Student: The target is a protease inhibitor I42 family protein from Pseudomonadota, and the binder is an antibody Fv.

Target sequence: MLIVSVGVPFDVPLNSTPTTGYLWELPSSPVGVELLGSDFKQGPAAAMGDGGTQVFHLRANTSGSYKLNFQLKRRWESTPIETMEVEVKTRN

Starting design: VH: QVQLVQSGAEVKKPGASVKVSCKASGYTFTDYFINWMRQAPGQGLEWMGWIDPYMGMKKYADKFQGRVTFTLDTSISTAYMELSRLRSDDTAVYYCARWNFRNRSADYWGQGTLVTVSS VL: DVVMTQSPLSLPVTLGQPASISCRSSQSLLGSDGNNYLHWYLQKPGQSPQLLIYKASNRYSGVPDRFSGSGSGTDFTLKISRVEAEDVGVYYCMQSRGYSSTFGQGTKLEIK

Computed backbone of the complex, before any changes:
């Protein structure tokens, strides 16, 4: 569970190896949460060949509790190989 | 037919910037990464990084971090590589290539763009 | 960084004879899925590189069967069973086990 402030960007880091084509996606963002973009950061040197971290940048624009449903898949395939639910709750 | 067509040769002075285009056809542009490589005269191939046309996510090789920028115009299926603060040792042929995720290799290459940096 | 080392760097060959090129990596290219992420490219004079072999031993579409690749882990070989005039150029190995790629220095094949 992430505790965030309304209007303040927050990050969700998820591990992947993008050159395989398996990438995390957020197919739809809940009403009240905006996806601002994503970046890729390389992993530690000891993780040679394994990959790095996709970092999703988001912002809750309204107060509430939200569930972000990420999918790890290739974009030409319909079925993800992994899913991740991230719960987000605003302060106050 | 998969095809990558690059912009023409450029001559630049040290300190300038160059922007090379790579227009893709014959496949769904947003389904594949675009990789960039370069090759100095008489030298081997050097990987510069990749960009995802679907999400805009990118990775630059450490050597070029801070000097190179990858951009896209998906409406015309075109990738761009911009290299700033050019030096004479940036003289090279620059290539774009499509990344095949199944074999994890670059399968189709552009024709190359010669960038010459001289005073 | 993964360092790729090719030998020989210059390879003069008589037409119709076999050729062999070695590529070694500073780290294993064997992935957890059992594949070796080592590839071979040919750059003919004045042309862009073209993919010959992917994942150590798989011929790319349209590549003649006189080209073959072998090896695993850190030690890989490209073989040409009978060299033809069209095989002239520079051969590169390339690793792609992670999110980045590295090329060997190249092997220039010439007809002597």

How does this design sit on the target?

Tutor: The structures and outcomes here are all predictions, with no affinity measurements behind them. Binder residues are labelled heavy or light and numbered sequentially along each chain.

The target's stretch from P18 to G21 is central. Heavy W99 and the backbone of light G98 hydrogen-bond to target T19, while heavy F101 lies against target T19, T20, G21 and W76. Heavy D52 forms a salt bridge with target R75. Heavy W50, heavy M57 and light Y99 gather around target F40, and the light chain also covers target M48.

Student: The first round is light R97V. What happens?

Tutor: It ranks about the same, so the start remains the working design. This CDR-L3 arginine rests on target M48 and G49, whereas valine only grazes target T19 and G49. The arginine's packing seems dispensable.

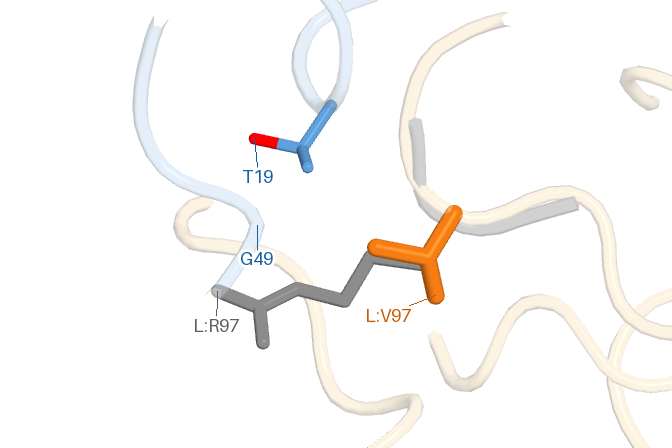
Light R97V is shown near target T19 and G49, with the old binder laid onto the new pose, the old side chain gray, the new one orange and target residues blue. Each close-up shows one of several predicted models, with close polar atoms joined by dashes; only those that persist from model to model count as bonds in the text.

Student: What about heavy F101Y?

Tutor: It is predicted to bind far more weakly and is dropped. Phenylalanine in CDR-H3 fits against the target's T19 to G21 stretch and W76, but the tyrosine variant has no reliable pose. Its extra hydroxyl may lack room or a hydrogen-bond partner.

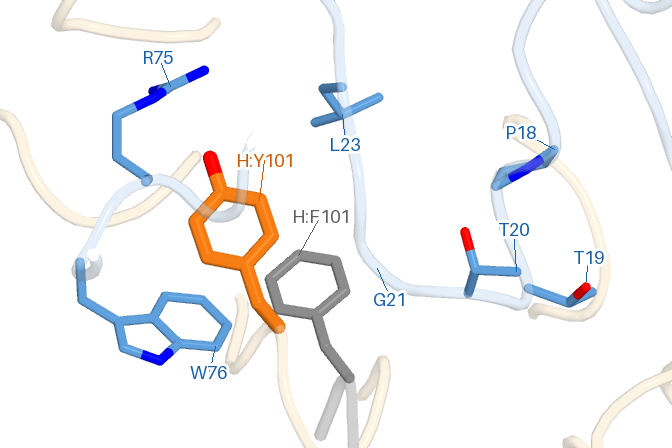
Heavy F101Y is shown with target T19, T20, G21 and W76.

Student: And heavy D52F?

Tutor: That ranks worse and is set aside. The CDR-H2 aspartate pairs with target R75, and phenylalanine replaces its charge with bulk. Either change could hurt, though the variant's placement is too uncertain to tell.

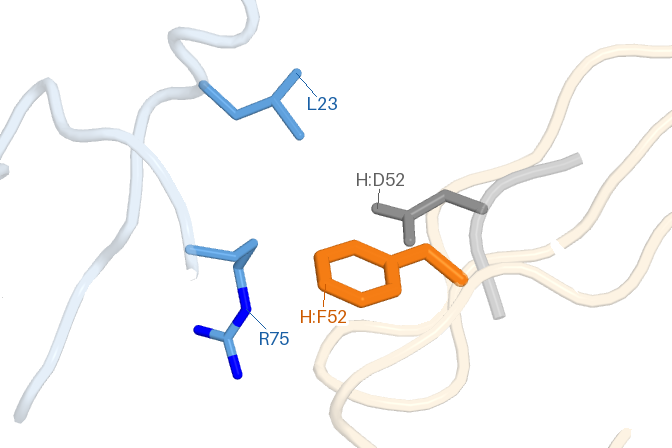
Heavy D52F appears beside target L23 and R75.

Student: How does light S28R fare?

Tutor: The ranking hardly moves, so serine stays. In CDR-L1 it only brushes target M48, and arginine finds no lasting partner. Light Q27 also loses its contact with target M48, apparently at little cost.

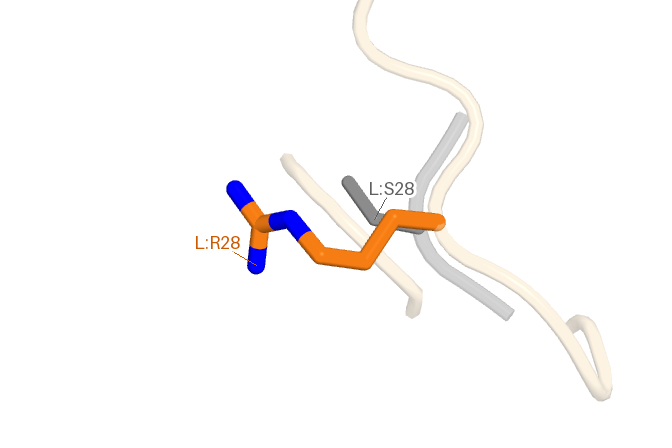
Light S28R is shown with no target residue close enough to draw.

Student: What does light Y99L do?

Tutor: It is predicted to bind more tightly and becomes the working design. Leucine in CDR-L3 keeps tyrosine's contacts with target F40, Q42 and G51. Heavy F33 and W50 now reach target T19, and heavy Y54 hydrogen-bonds to target E25, though some packing on target L23, D39 and M48 goes. A smaller side chain may let the interface settle differently.

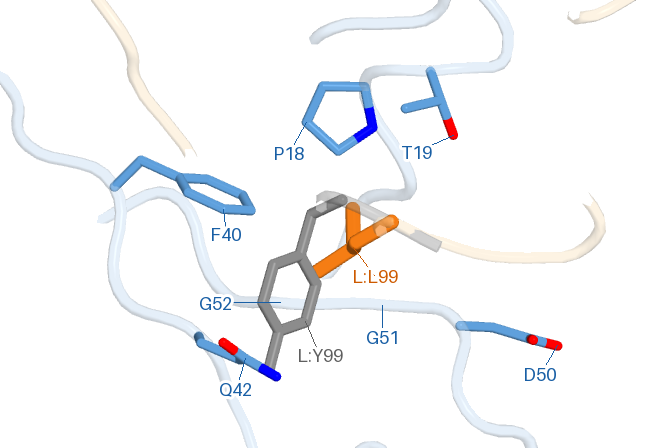
Light Y99L is shown among target T19, F40, Q42 and G51.

Student: On that background, what about heavy F101K?

Tutor: It ranks far worse, and phenylalanine is kept. The ring touches target R75 as well as its earlier partners, while the lysine variant cannot be placed with confidence. Losing a flat nonpolar surface and bringing positive charge near that arginine are plausible causes.

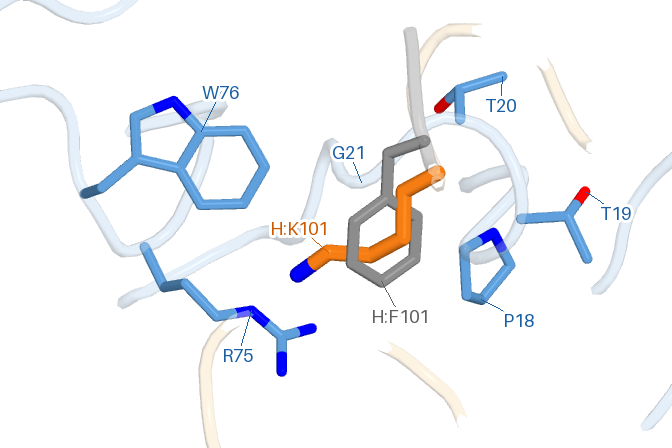
Heavy F101K is laid onto the earlier design's pose beside target T19, T20, G21, R75 and W76.

Student: How does light L99A compare?

Tutor: It ranks roughly level, so leucine remains. Alanine still meets target F40 but no longer reaches target Q42 or G51, and the hydrogen bonds from heavy Y54 and K59 disappear. Those losses don't explain the tie, but a large side chain seems unnecessary here.

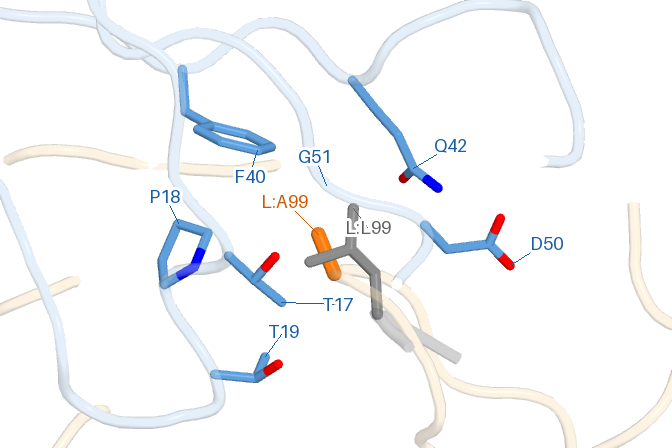
Light L99A appears with target F40, Q42 and G51.

Student: What comes of light G98K?

Tutor: Predicted binding is weaker, so glycine stays in CDR-L3. Its backbone hydrogen bond to target T19 gives way to a bond from lysine to the backbone of target G49. Heavy F33 and W50 also lose target T19. Despite packing gained elsewhere, loosening the hold on that threonine appears costly.

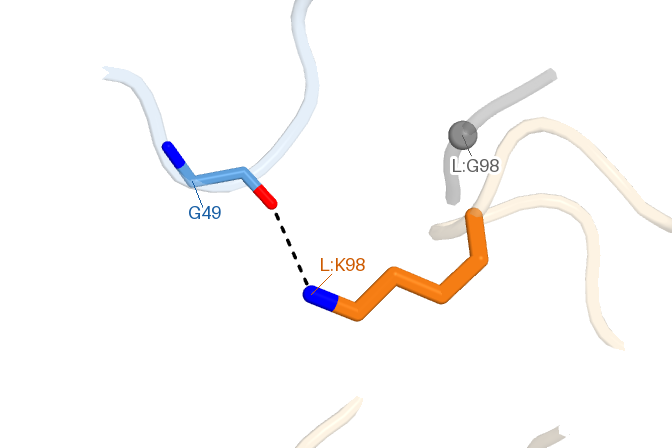
Light G98K is shown near target G49, with the old binder laid onto the new pose.

Student: This round pairs heavy M57K with heavy K59S. What is the result?

Tutor: The pair ranks far worse and is discarded. In CDR-H2, the methionine lies on target P18, L23 and F40, and the original lysine hydrogen-bonds to target Q42. No dependable pose emerges afterward. Charge on a nonpolar patch or loss of that bond could be responsible, but their effects cannot be separated.

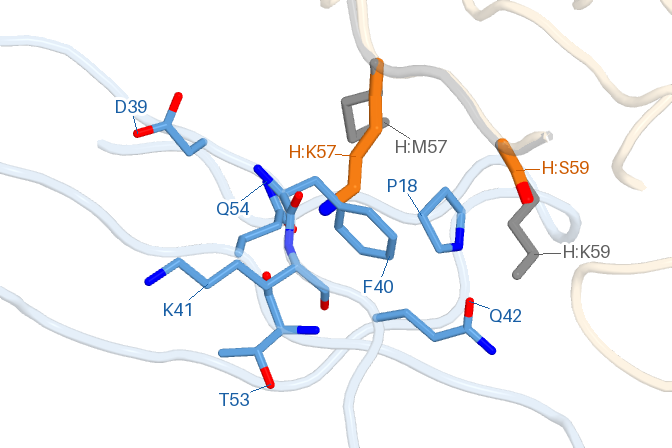
Heavy M57K and K59S are laid onto the earlier design's pose near target P18, F40, Q42 and Q54.

Student: And heavy D31R together with heavy R102Q?

Tutor: Predicted binding is essentially unchanged, and neither is kept. In CDR-H1, aspartate skims target R75 and W76, while the new arginine rests against that tryptophan. In CDR-H3, glutamine removes a positive charge near target R74 and makes only faint contact. Both look helpful chemically, so the contacts don't account for the tie.

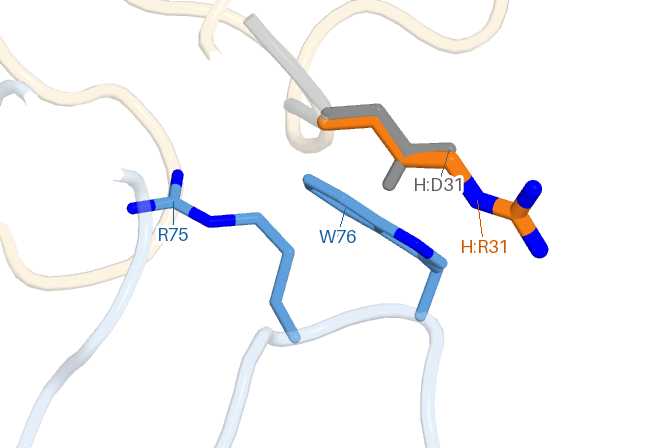
Heavy D31R is shown beside target R75 and W76.

Student: What does heavy F101Y do now that light L99 is present?

Tutor: Again it ranks far worse and is dropped. Phenylalanine's packing against target T19 to G21, R75 and W76 gives way to an uncertain pose. The hydroxyl seems unwelcome in both backgrounds.

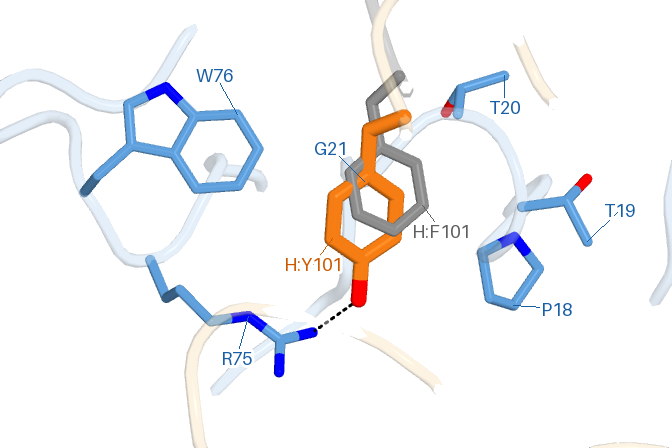
Heavy F101Y appears among target T19, T20, G21, R75 and W76.

Student: What about light R97M?

Tutor: It ranks much the same, leaving arginine in place. In the working design that arginine forms a salt bridge with target D50, whereas methionine merely brushes target G49. The bridge therefore does not look essential.

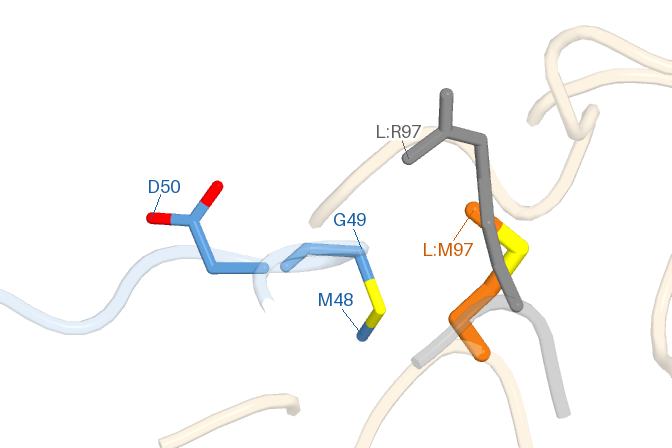
Light R97M is shown with target M48, G49 and D50.

Student: How do heavy Y54E and heavy F101Y fare together?

Tutor: The variant is predicted to bind far more weakly, and neither mutation carries forward. Heavy Y54 in CDR-H2 hydrogen-bonds to target E25 and leans on target R75, which heavy F101 also touches. Glutamate might repel target E25, but there is no trustworthy pose. Heavy F101Y is already very damaging alone, so the glutamate's share is unknown.

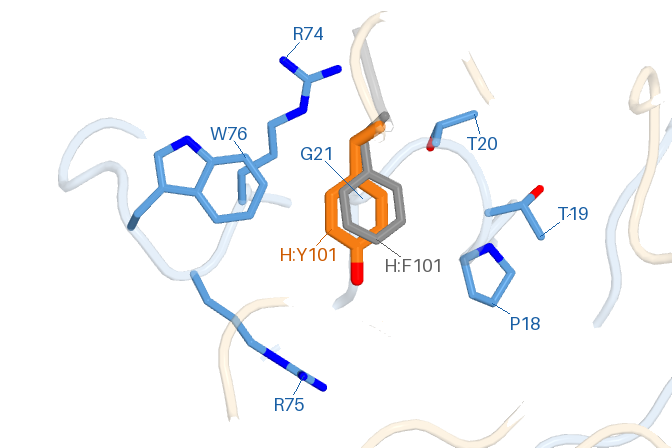
Heavy F101Y is shown near target T19, G21, R74, R75 and W76.

Student: And light R97Q?

Tutor: This one ranks worse, so arginine stays. The salt bridge to target D50 dwindles to a glancing contact, and heavy F101 loses target R75. Since methionine also lacks the bridge and valine is tolerated in the starting design, charge alone is a poor explanation. The shift at heavy F101 may contribute.

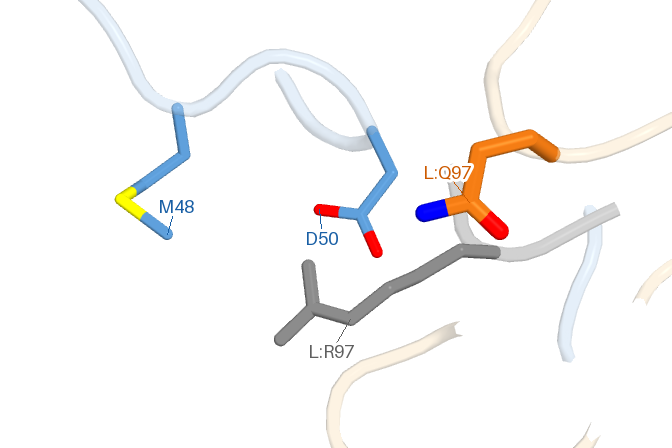
Light R97Q appears beside target M48 and D50.

Student: What happens with heavy F33L?

Tutor: It ranks better and joins the working design. Phenylalanine in CDR-H1 touches target P18 and T19, and leucine keeps only the threonine. Meanwhile heavy Y54 gains packing on target L23, and light R97 on target D50. Less bulk may allow other residues to sit closer.

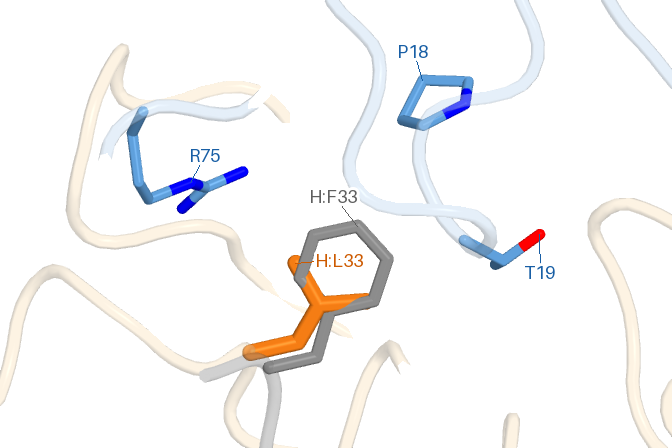
Heavy F33L is shown with target P18, T19 and R75.

Student: What about heavy M57L with light L99V?

Tutor: This variant is predicted to bind far more tightly and becomes the working design. Heavy L57 keeps target F40 and Q54, gives up target P18 and L23, and adds target D39. Light V99 retains target T17, F40, Q42 and G51 and gains a backbone-to-backbone hydrogen bond with target D50. Heavy M55 also settles against target F56, and heavy K59 against target Q42. Compact branched side chains may fit better around target F40, but neither mutation can take the credit alone.

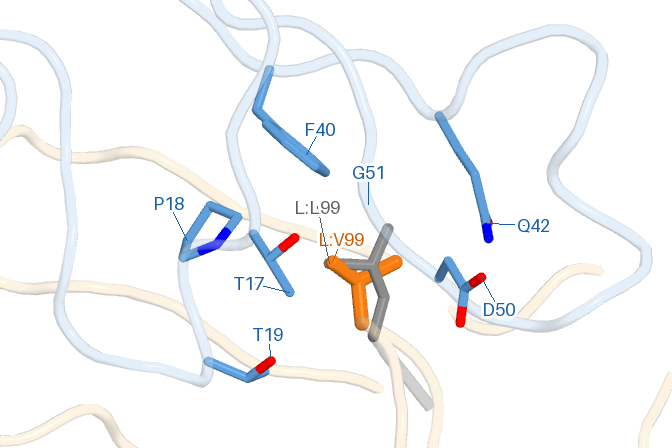
Light L99V is shown among target T17, F40, Q42, D50 and G51.

Student: How does heavy T30D do?

Tutor: Its rank is practically unchanged, so threonine remains. Both residues hydrogen-bond to target R75 through the CDR-H1 backbone, which probably explains the tolerance. Heavy R102 is no longer close to the like charge of target R74, with no evident benefit.

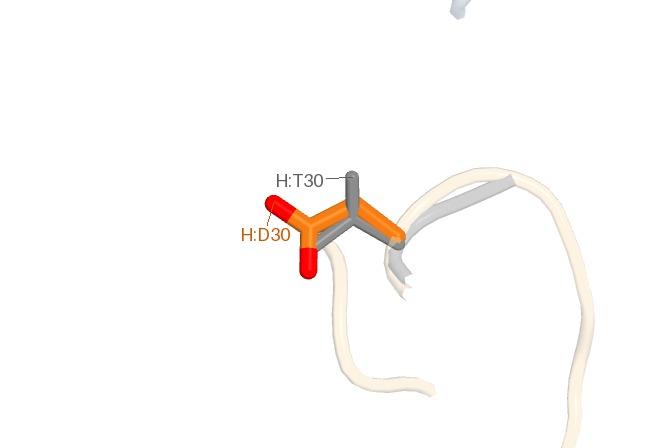
Heavy T30D is shown with no target residue near enough to draw.

Student: Which design is best overall?

Tutor: The one with heavy F33L, heavy M57L and light Y99V relative to the start. It ranks far better than the starting design, and its interface is predicted with confidence.

Final design: VH: QVQLVQSGAEVKKPGASVKVSCKASGYTFTDYLINWMRQAPGQGLEWMGWIDPYMGLKKYADKFQGRVTFTLDTSISTAYMELSRLRSDDTAVYYCARWNFRNRSADYWGQGTLVTVSS VL: DVVMTQSPLSLPVTLGQPASISCRSSQSLLGSDGNNYLHWYLQKPGQSPQLLIYKASNRYSGVPDRFSGSGSGTDFTLKISRVEAEDVGVYYCMQSRGVSSTFGQGTKLEIK

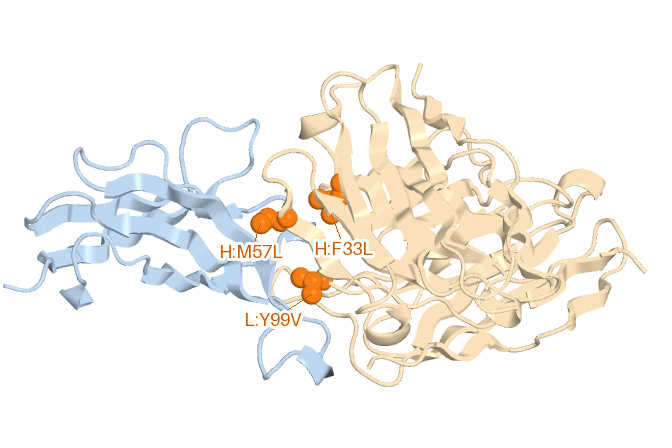
The whole final complex shows the target in pale blue and the binder in pale orange, with heavy L33, heavy L57 and light V99 as orange spheres.

Student: So what does this target want from a binder?

Tutor: The predictions favor phenylalanine at heavy 101, against target T19 to G21 and W76, and aspartate at heavy 52, opposite target R75. They favor glycine at light 98, which joins heavy W99 in hydrogen-bonding to target T19. Moderate aliphatic side chains do well nearby: leucine at heavy 33, and leucine at heavy 57 paired with valine at light 99 around target F40. Heavy Y54 and K59 supply hydrogen bonds, though neither is varied alone.

They disfavor tyrosine or lysine at heavy 101, phenylalanine at heavy 52, lysine at light 98, glutamine at light 97, and heavy M57K combined with K59S. Adding charge at the rim, at light 28 or heavy 30, brings no predicted gain.